Fitting a nanobody to a CdiI immunity protein

A glutamate sits in a loop of the target, a CdiI immunity protein domain-containing protein from Alphaproteobacteria, with several residues of the starting nanobody gathered around it. Nearby helices offer more acidic side chains and a stretch of phenylalanine and leucine.

Target sequence: MPVPDEFVTFTAFFHQDFDLLFADGEGLIEDAIGHTPIEQRKIIKDYLDDLLSGKYTEAELRLIWKSTRAEISPFRGNDGSCADFLRLIRSFFA

Starting nanobody: QVQLVESGGGLVQAGGSLRLSCTASGRTSSTILYAWFRQAPGKEREFLATVFVRRGKAYYMDSVKGRFTISRDKGKNTVYLQMDSLKPEDTAVYYCTAWLFGGDLFSYWGQGTQVTVSS

Modelled complex:
Amino acid sequence: MPVPDEFVTFTAFFHQDFDLLFADGEGLIEDAIGHTPIEQRKIIKDYLDDLLSGKYTEAELRLIWKSTRAEISPFRGNDGSCADFLRLIRSFFA
Amino acid sequence: QVQLVESGGGLVQAGGSLRLSCTASGRTSSTILYAWFRQAPGKEREFLATVFVRRGKAYYMDSVKGRFTISRDKGKNTVYLQMDSLKPEDTAVYYCTAWLFGGDLFSYWGQGTQVTVSS
Repeated sequence: MPVPDEFVTFTAFFHQDFDLLFADGEGLIEDAIGHTPIEQRKIIKDYLDDLLSGKYTEAELRLIWKSTRAEISPFRGNDGSCADFLRLIRSFFA
Repeated sequence: QVQLVESGGGLVQAGGSLRLSCTASGRTSSTILYAWFRQAPGKEREFLATVFVRRGKAYYMDSVKGRFTISRDKGKNTVYLQMDSLKPEDTAVYYCTAWLFGGDLFSYWGQGTQVTVSS
């Protein structure tokens, strides 16, 4: 299934220099959502729910994340979890 | 680099309450937020609640909103999860986590504390 353009645009907020763009880093996820049109937030939320439905392996989630515009990754080698980071992001959606 | 130790788990009757604590130590100054996750046997890990270190703002999963409260004791590096109106479905190992969004390292995890809710 192709990655929705709305999700790809949303992931552009995860810059490698996010602390220069967001004064303390705490606002990164909130600002990404706040800059997303309300009608697109449901599309992103539904896509996150699909990614977290249990039908994707961690390896598949990593490939999807790498295919987006994100410059930072919540994983490296055997460390971290793309799924857990996506769960965290999902928690910020109403 | 950050160590997290959960406590306060145990056996509780349905409808009861339990308060989990998480003490953070080590190099905690880079931590952006703390979050609680849980994992029941045979199920995937589930996000529950988060709290920001500096601003104190909290977010909750819909399934626990209104029943669970995350909080932090400023200056003591302790995070709490107050769990009220507990259900057998809340039975799981509960994990405290610390998240930092710099470099390539993203999070630290405690070893977990068991919560068992009897019917």

That glutamate is the target's E26, with numbering sequential along each chain. All structures and binding verdicts here are computed, and none is measured. Each round makes swaps in the binder and compares the variant with the reference, the best design up to that point.

Would R55D+F101L be a step backward for this binder?

Result: Yes, predicted binding worsens greatly. In CDR2, R55 forms salt bridges with the target's E26 and E30, while F101 in CDR3 rests against the target's F18 and F85. The variant cannot be placed reliably. Aspartate may repel the glutamates and leucine may cover less aromatic surface, but the effects cannot be separated.

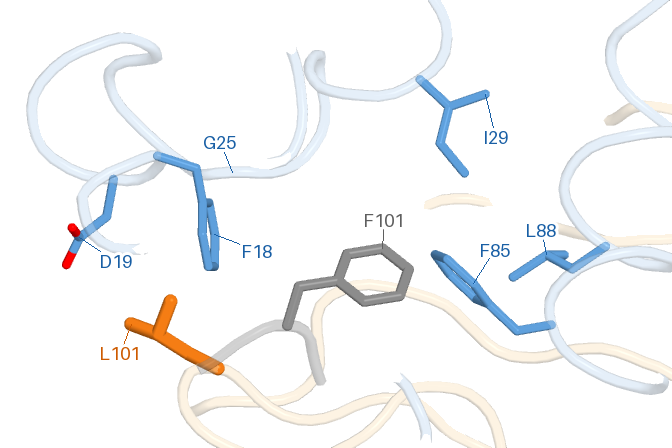
F101L near target F18 and F85, with the variant laid onto the earlier pose, the old side chain gray, the new one orange and target residues blue. Dashes in these pictures mark polar contacts in a single prediction; a bond that most other predictions lack is treated as absent in the text.

Is there any predicted binding penalty from F101L+F106W?

Result: Yes, a large predicted penalty. F106, also in CDR3, has no consistent target contact to lose, yet the variant's position is again uncertain. F101L is common to both setbacks, which makes it a suspect without proving anything.

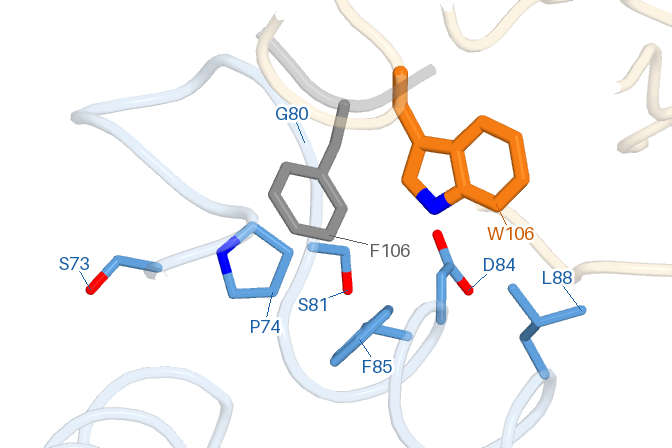
F106W with target P74, D84 and F85.

Is R55A+F101Y predicted to make the binder bind the target better?

Result: No, it is predicted to bind worse. Alanine removes the charge that pairs with the target's glutamates, and tyrosine brings a hydroxyl to an oily patch. Either could matter, and no dependable pose emerges to settle it.

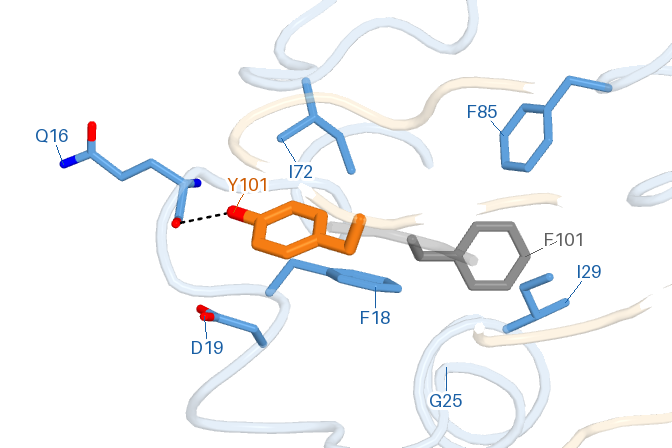
F101Y with target F18, I29 and F85.

Would I32V+R54S be expected to bind less well than the reference?

Result: Yes, weaker binding is predicted. I32 in CDR1 and R54 in CDR2 both lean on the target's E26, and R54 also pairs with its D24. Both swaps shorten a side chain, but with the pose unresolved the cause stays open. The starting design remains the reference.

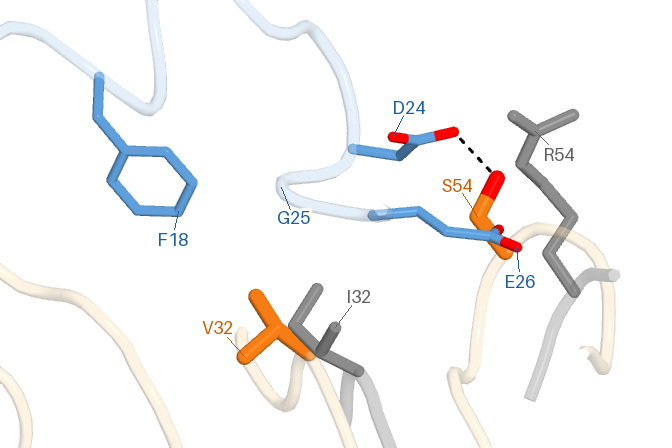
R54S and I32V with target D24 and E26.

Would F52L+G102R set the binder back?

Result: No, it is a large predicted step forward, and both swaps enter the reference. In CDR2, L52 keeps the phenylalanine's contacts with the target's E30 and F92 but lets go of E26. G102 in CDR3 only grazes the target's F18, and R102 finds no lasting partner.

Elsewhere, the binder's R55 gains a salt bridge to D31, T50 reaches L88 and F101 reaches I72, while R54 and R55 each give up a contact. The smaller leucine may let CDR2 settle differently, though neither swap can be credited alone.

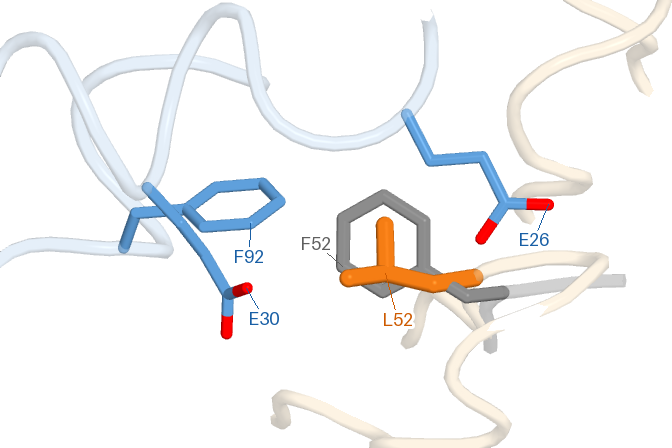
F52L with target E26, E30 and F92.

Does L105F carry a computed binding penalty?

Result: Yes, a predicted penalty. L105 in CDR3 nestles among the target's L28, I72, P74 and F85, and its backbone hydrogen-bonds to R76. Phenylalanine also reaches the target's F14, but the R76 bond goes, as does the binder's K57 salt bridge to E30. The ring may be too bulky to sit here without shifting the binder.

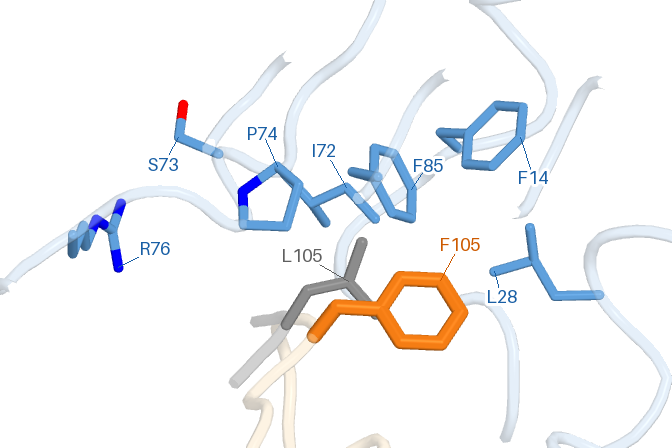
L105F with target F14, L28, I72, P74 and F85.

Does K57R improve modelled binding?

Result: Yes, predicted binding goes up, and R57 is carried forward. Lysine and arginine at this CDR2 position both form a salt bridge with the target's E30, so the contacts alone do not explain the gain. Arginine's broad, flat guanidinium group may engage the carboxylate better.

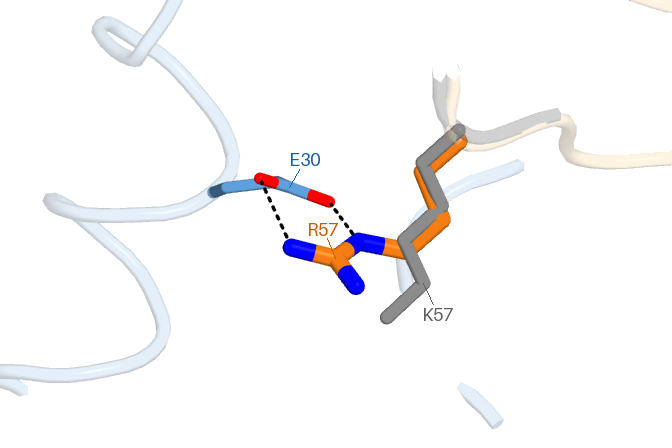
K57R with target E30.

Is Y59M predicted to bind less well than the reference?

Result: Yes, much weaker binding is expected. Y59 in CDR2 hydrogen-bonds to the target's E30 and lies against E30, S91 and F92. Methionine keeps only F92, and the binder's L52 loses E30 too. Tyrosine seems to suit this border between charged and oily surface because it offers both a hydroxyl and a ring.

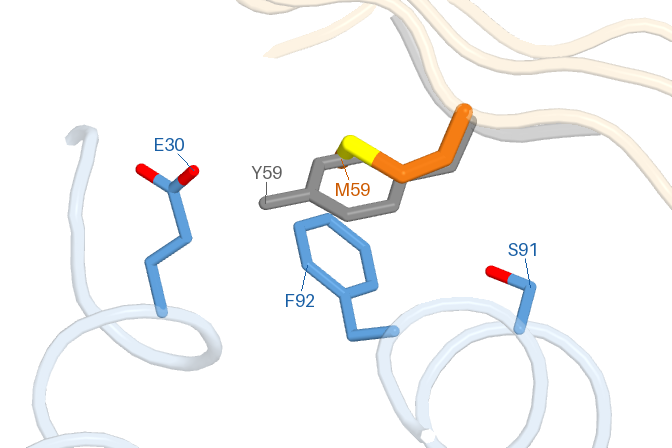
Y59M with target E30, S91 and F92.

Would R54H+L105F be a step backward?

Result: Yes, predicted binding worsens. Histidine preserves the contacts with the target's E26 but drops the salt bridge to D24. F105 touches more of the hydrophobic pocket than leucine does, yet again loses the backbone bond to R76. Since L105F is unfavorable by itself, histidine need not be to blame.

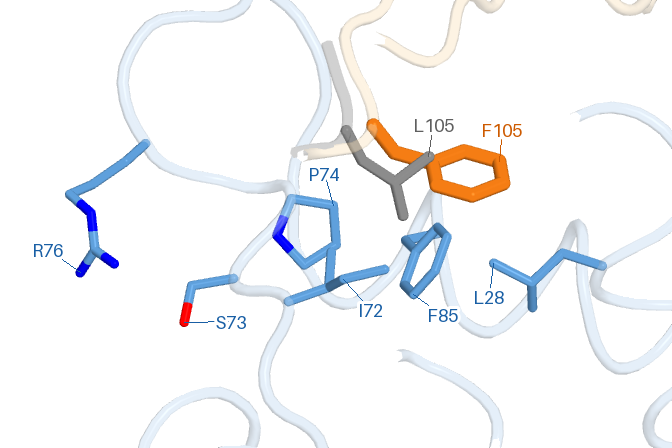
L105F with target L28, I72, P74, R76 and F85.

Is there a computed binding cost to R54A+L105Y?

Result: Yes, a heavy predicted cost. A54 retains only its backbone bond to the target's E26, and neither it nor the binder's R55 pairs with D24. Y105 hydrogen-bonds to the backbone of the target's G25 and trades its R76 backbone bond for one to N78. Neighboring CDR3 contacts shift as well, suggesting that the ring displaces the loop, though alanine may share the cost.

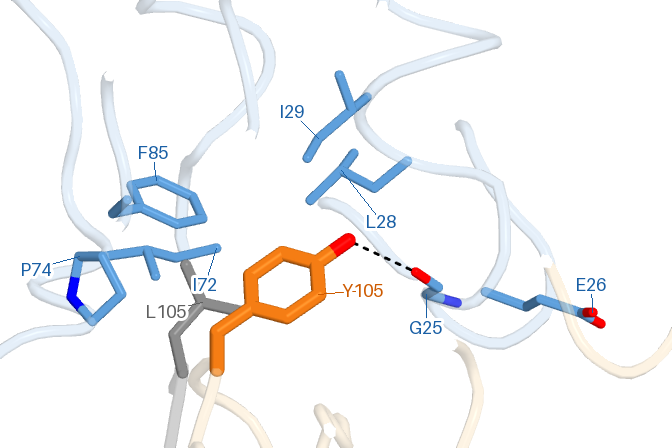
L105Y with target G25, L28, P74 and F85.

Does R57E+Y59S strengthen modelled binding?

Result: No, it is predicted to bind far worse. E57 replaces a salt bridge with a negative charge beside the target's negative E30. S59 loses the tyrosine's hold on E30 and F92 and merely brushes S91. Repulsion and lost packing probably both contribute.

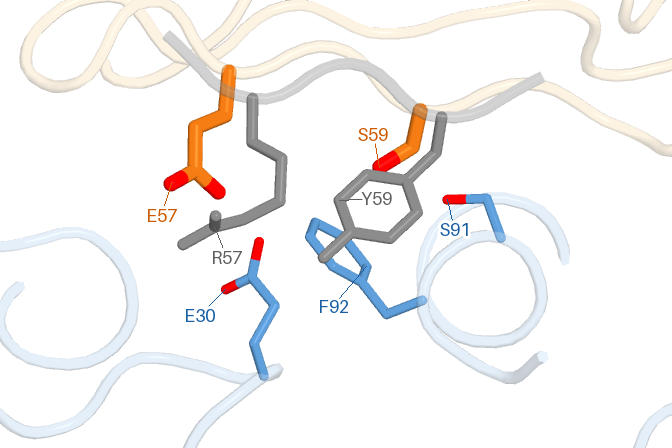
Y59S and R57E with target E30, S91 and F92.

Would weaker binding be expected from I32V+L105I?

Result: No, better binding is predicted, and both swaps join the reference. V32 stays against the target's E26 but leaves G25. I105 keeps P74, F85 and the R76 backbone bond, adds contact with I72 and S73, and forms a backbone-to-backbone hydrogen bond with S73. The binder's F101 moves from D19 and I72 to L28, I29 and F85. A compact branched side chain may seat CDR3 more snugly, although valine's share is unknown.

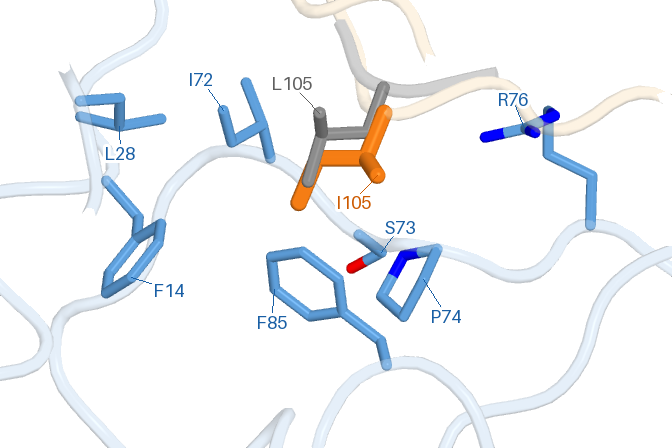
L105I with target I72, S73, P74, R76 and F85.

Would L52F+R57K be a backward step?

Result: Yes, predicted binding falls. With these two starting residues restored, F52 touches the target's E26 again, and K57 keeps the E30 salt bridge but lacks arginine's packing against that residue. The binder's R55 turns from D24 and D31 toward E26. This fits the earlier preference for arginine at 57, while leaving the effect of 52 unresolved.

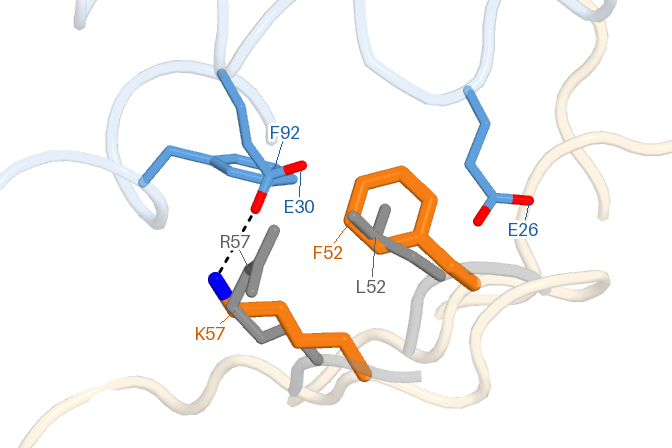
L52F and R57K with target E26, E30 and F92.

Does any computed binding penalty come with T50Y+R54S?

Result: Yes, a large one is predicted. T50 in CDR2 sits against the target's L88 and F92, whereas tyrosine exchanges L88 for S91. S54 keeps just the backbone bond to E26. The binder's L52 also loses E30, and R55 loses D31. Crowding by the tyrosine is plausible but is not tested alone.

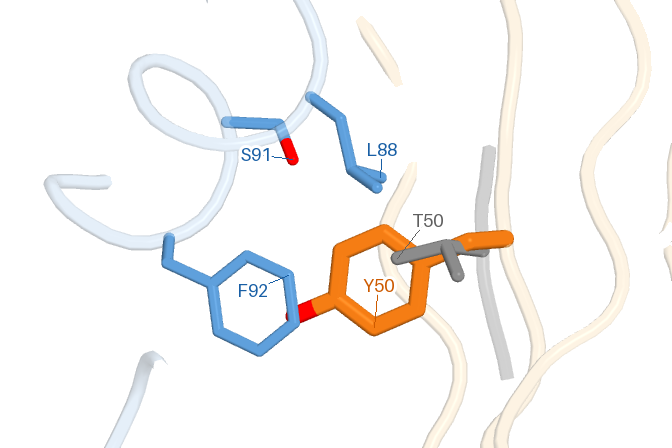
T50Y with target L88, S91 and F92.

Is L52G+R57T expected to make the binder bind better?

Result: No, it is predicted to bind worse. Glycine gives up leucine's contacts with the target's E30 and F92, and threonine, short and uncharged, hardly reaches E30. Together they probably leave this part of the site poorly covered.

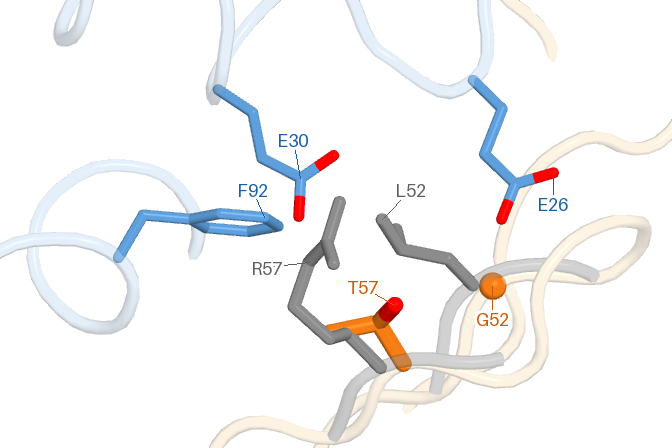
L52G and R57T with target E26, E30 and F92.

Would R54N be predicted to bind less well than the reference?

Result: No, comparable binding is expected, and the reference keeps R54. Asparagine stops resting against the target's E26 but retains the backbone hydrogen bond. In this reference R54 has no salt bridge to D24, so its side chain may have little to lose.

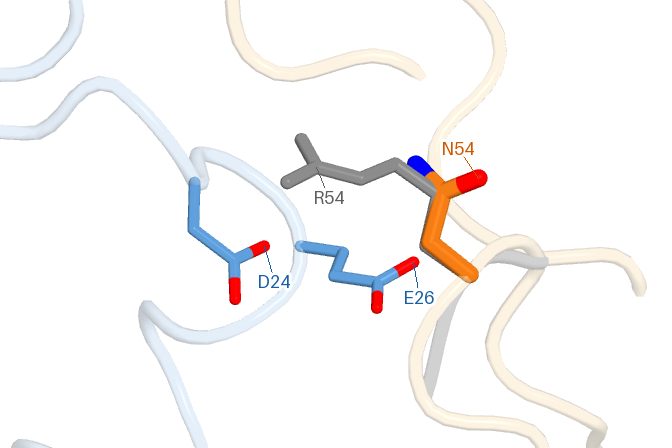
R54N with target D24 and E26.

Would R57P be a step backward for this binder?

Result: Yes, predicted binding worsens. Proline loses the salt bridge and scarcely meets the target's E30, and a new contact between the binder's L52 and E26 does not compensate. The missing charge is a likely cause, and proline may also constrain the backbone.

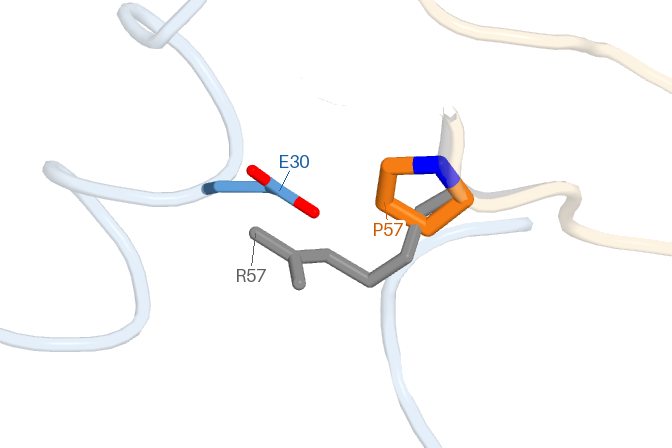
R57P with target E30.

The best design overall carries I32V+F52L+K57R+G102R+L105I. It has a confidently modelled interface and is predicted to bind far better than the starting nanobody.

Final sequence: QVQLVESGGGLVQAGGSLRLSCTASGRTSSTVLYAWFRQAPGKEREFLATVLVRRGRAYYMDSVKGRFTISRDKGKNTVYLQMDSLKPEDTAVYYCTAWLFRGDIFSYWGQGTQVTVSS

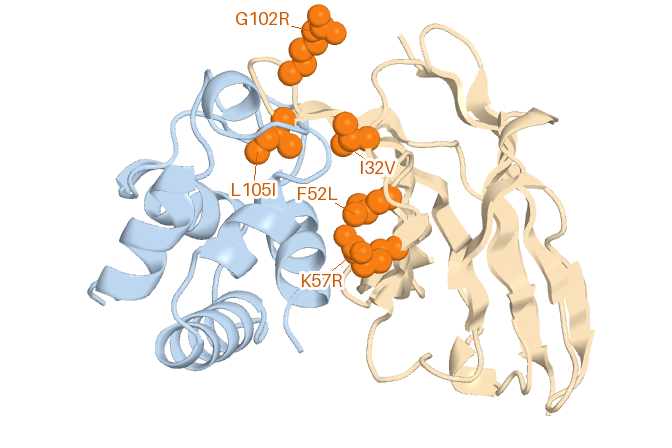
The final complex, with the target pale blue, the binder pale orange and side chains that differ from the start shown as orange spheres.

The predictions favor a CDR2 that meets the target's acidic patch with positive charge and hydrogen bonds. The binder's R55 pairs with D24, E30 and D31, arginine is preferred at 57 opposite E30, and tyrosine at 59 links E30 to F92. Position 54 holds E26 through its backbone and tolerates asparagine. Modestly sized T50 and L52 cover F92.

On the hydrophobic side, the favored binder sets W99 against F85 and L88, F101 among F18, L28, I29 and F85, and a branched aliphatic residue at 105 beside I72 and P74. Salt bridges from the binder's E44, R45 and D104 to the target's R87, D84 and R76 persist from start to finish, though they are never varied.

The predictions argue against an aromatic ring at 105, losing the positive charge at 57 and replacing Y59. On evidence from paired swaps only, they also discourage an acid at 55, a bulky residue at 50 and changes to F101.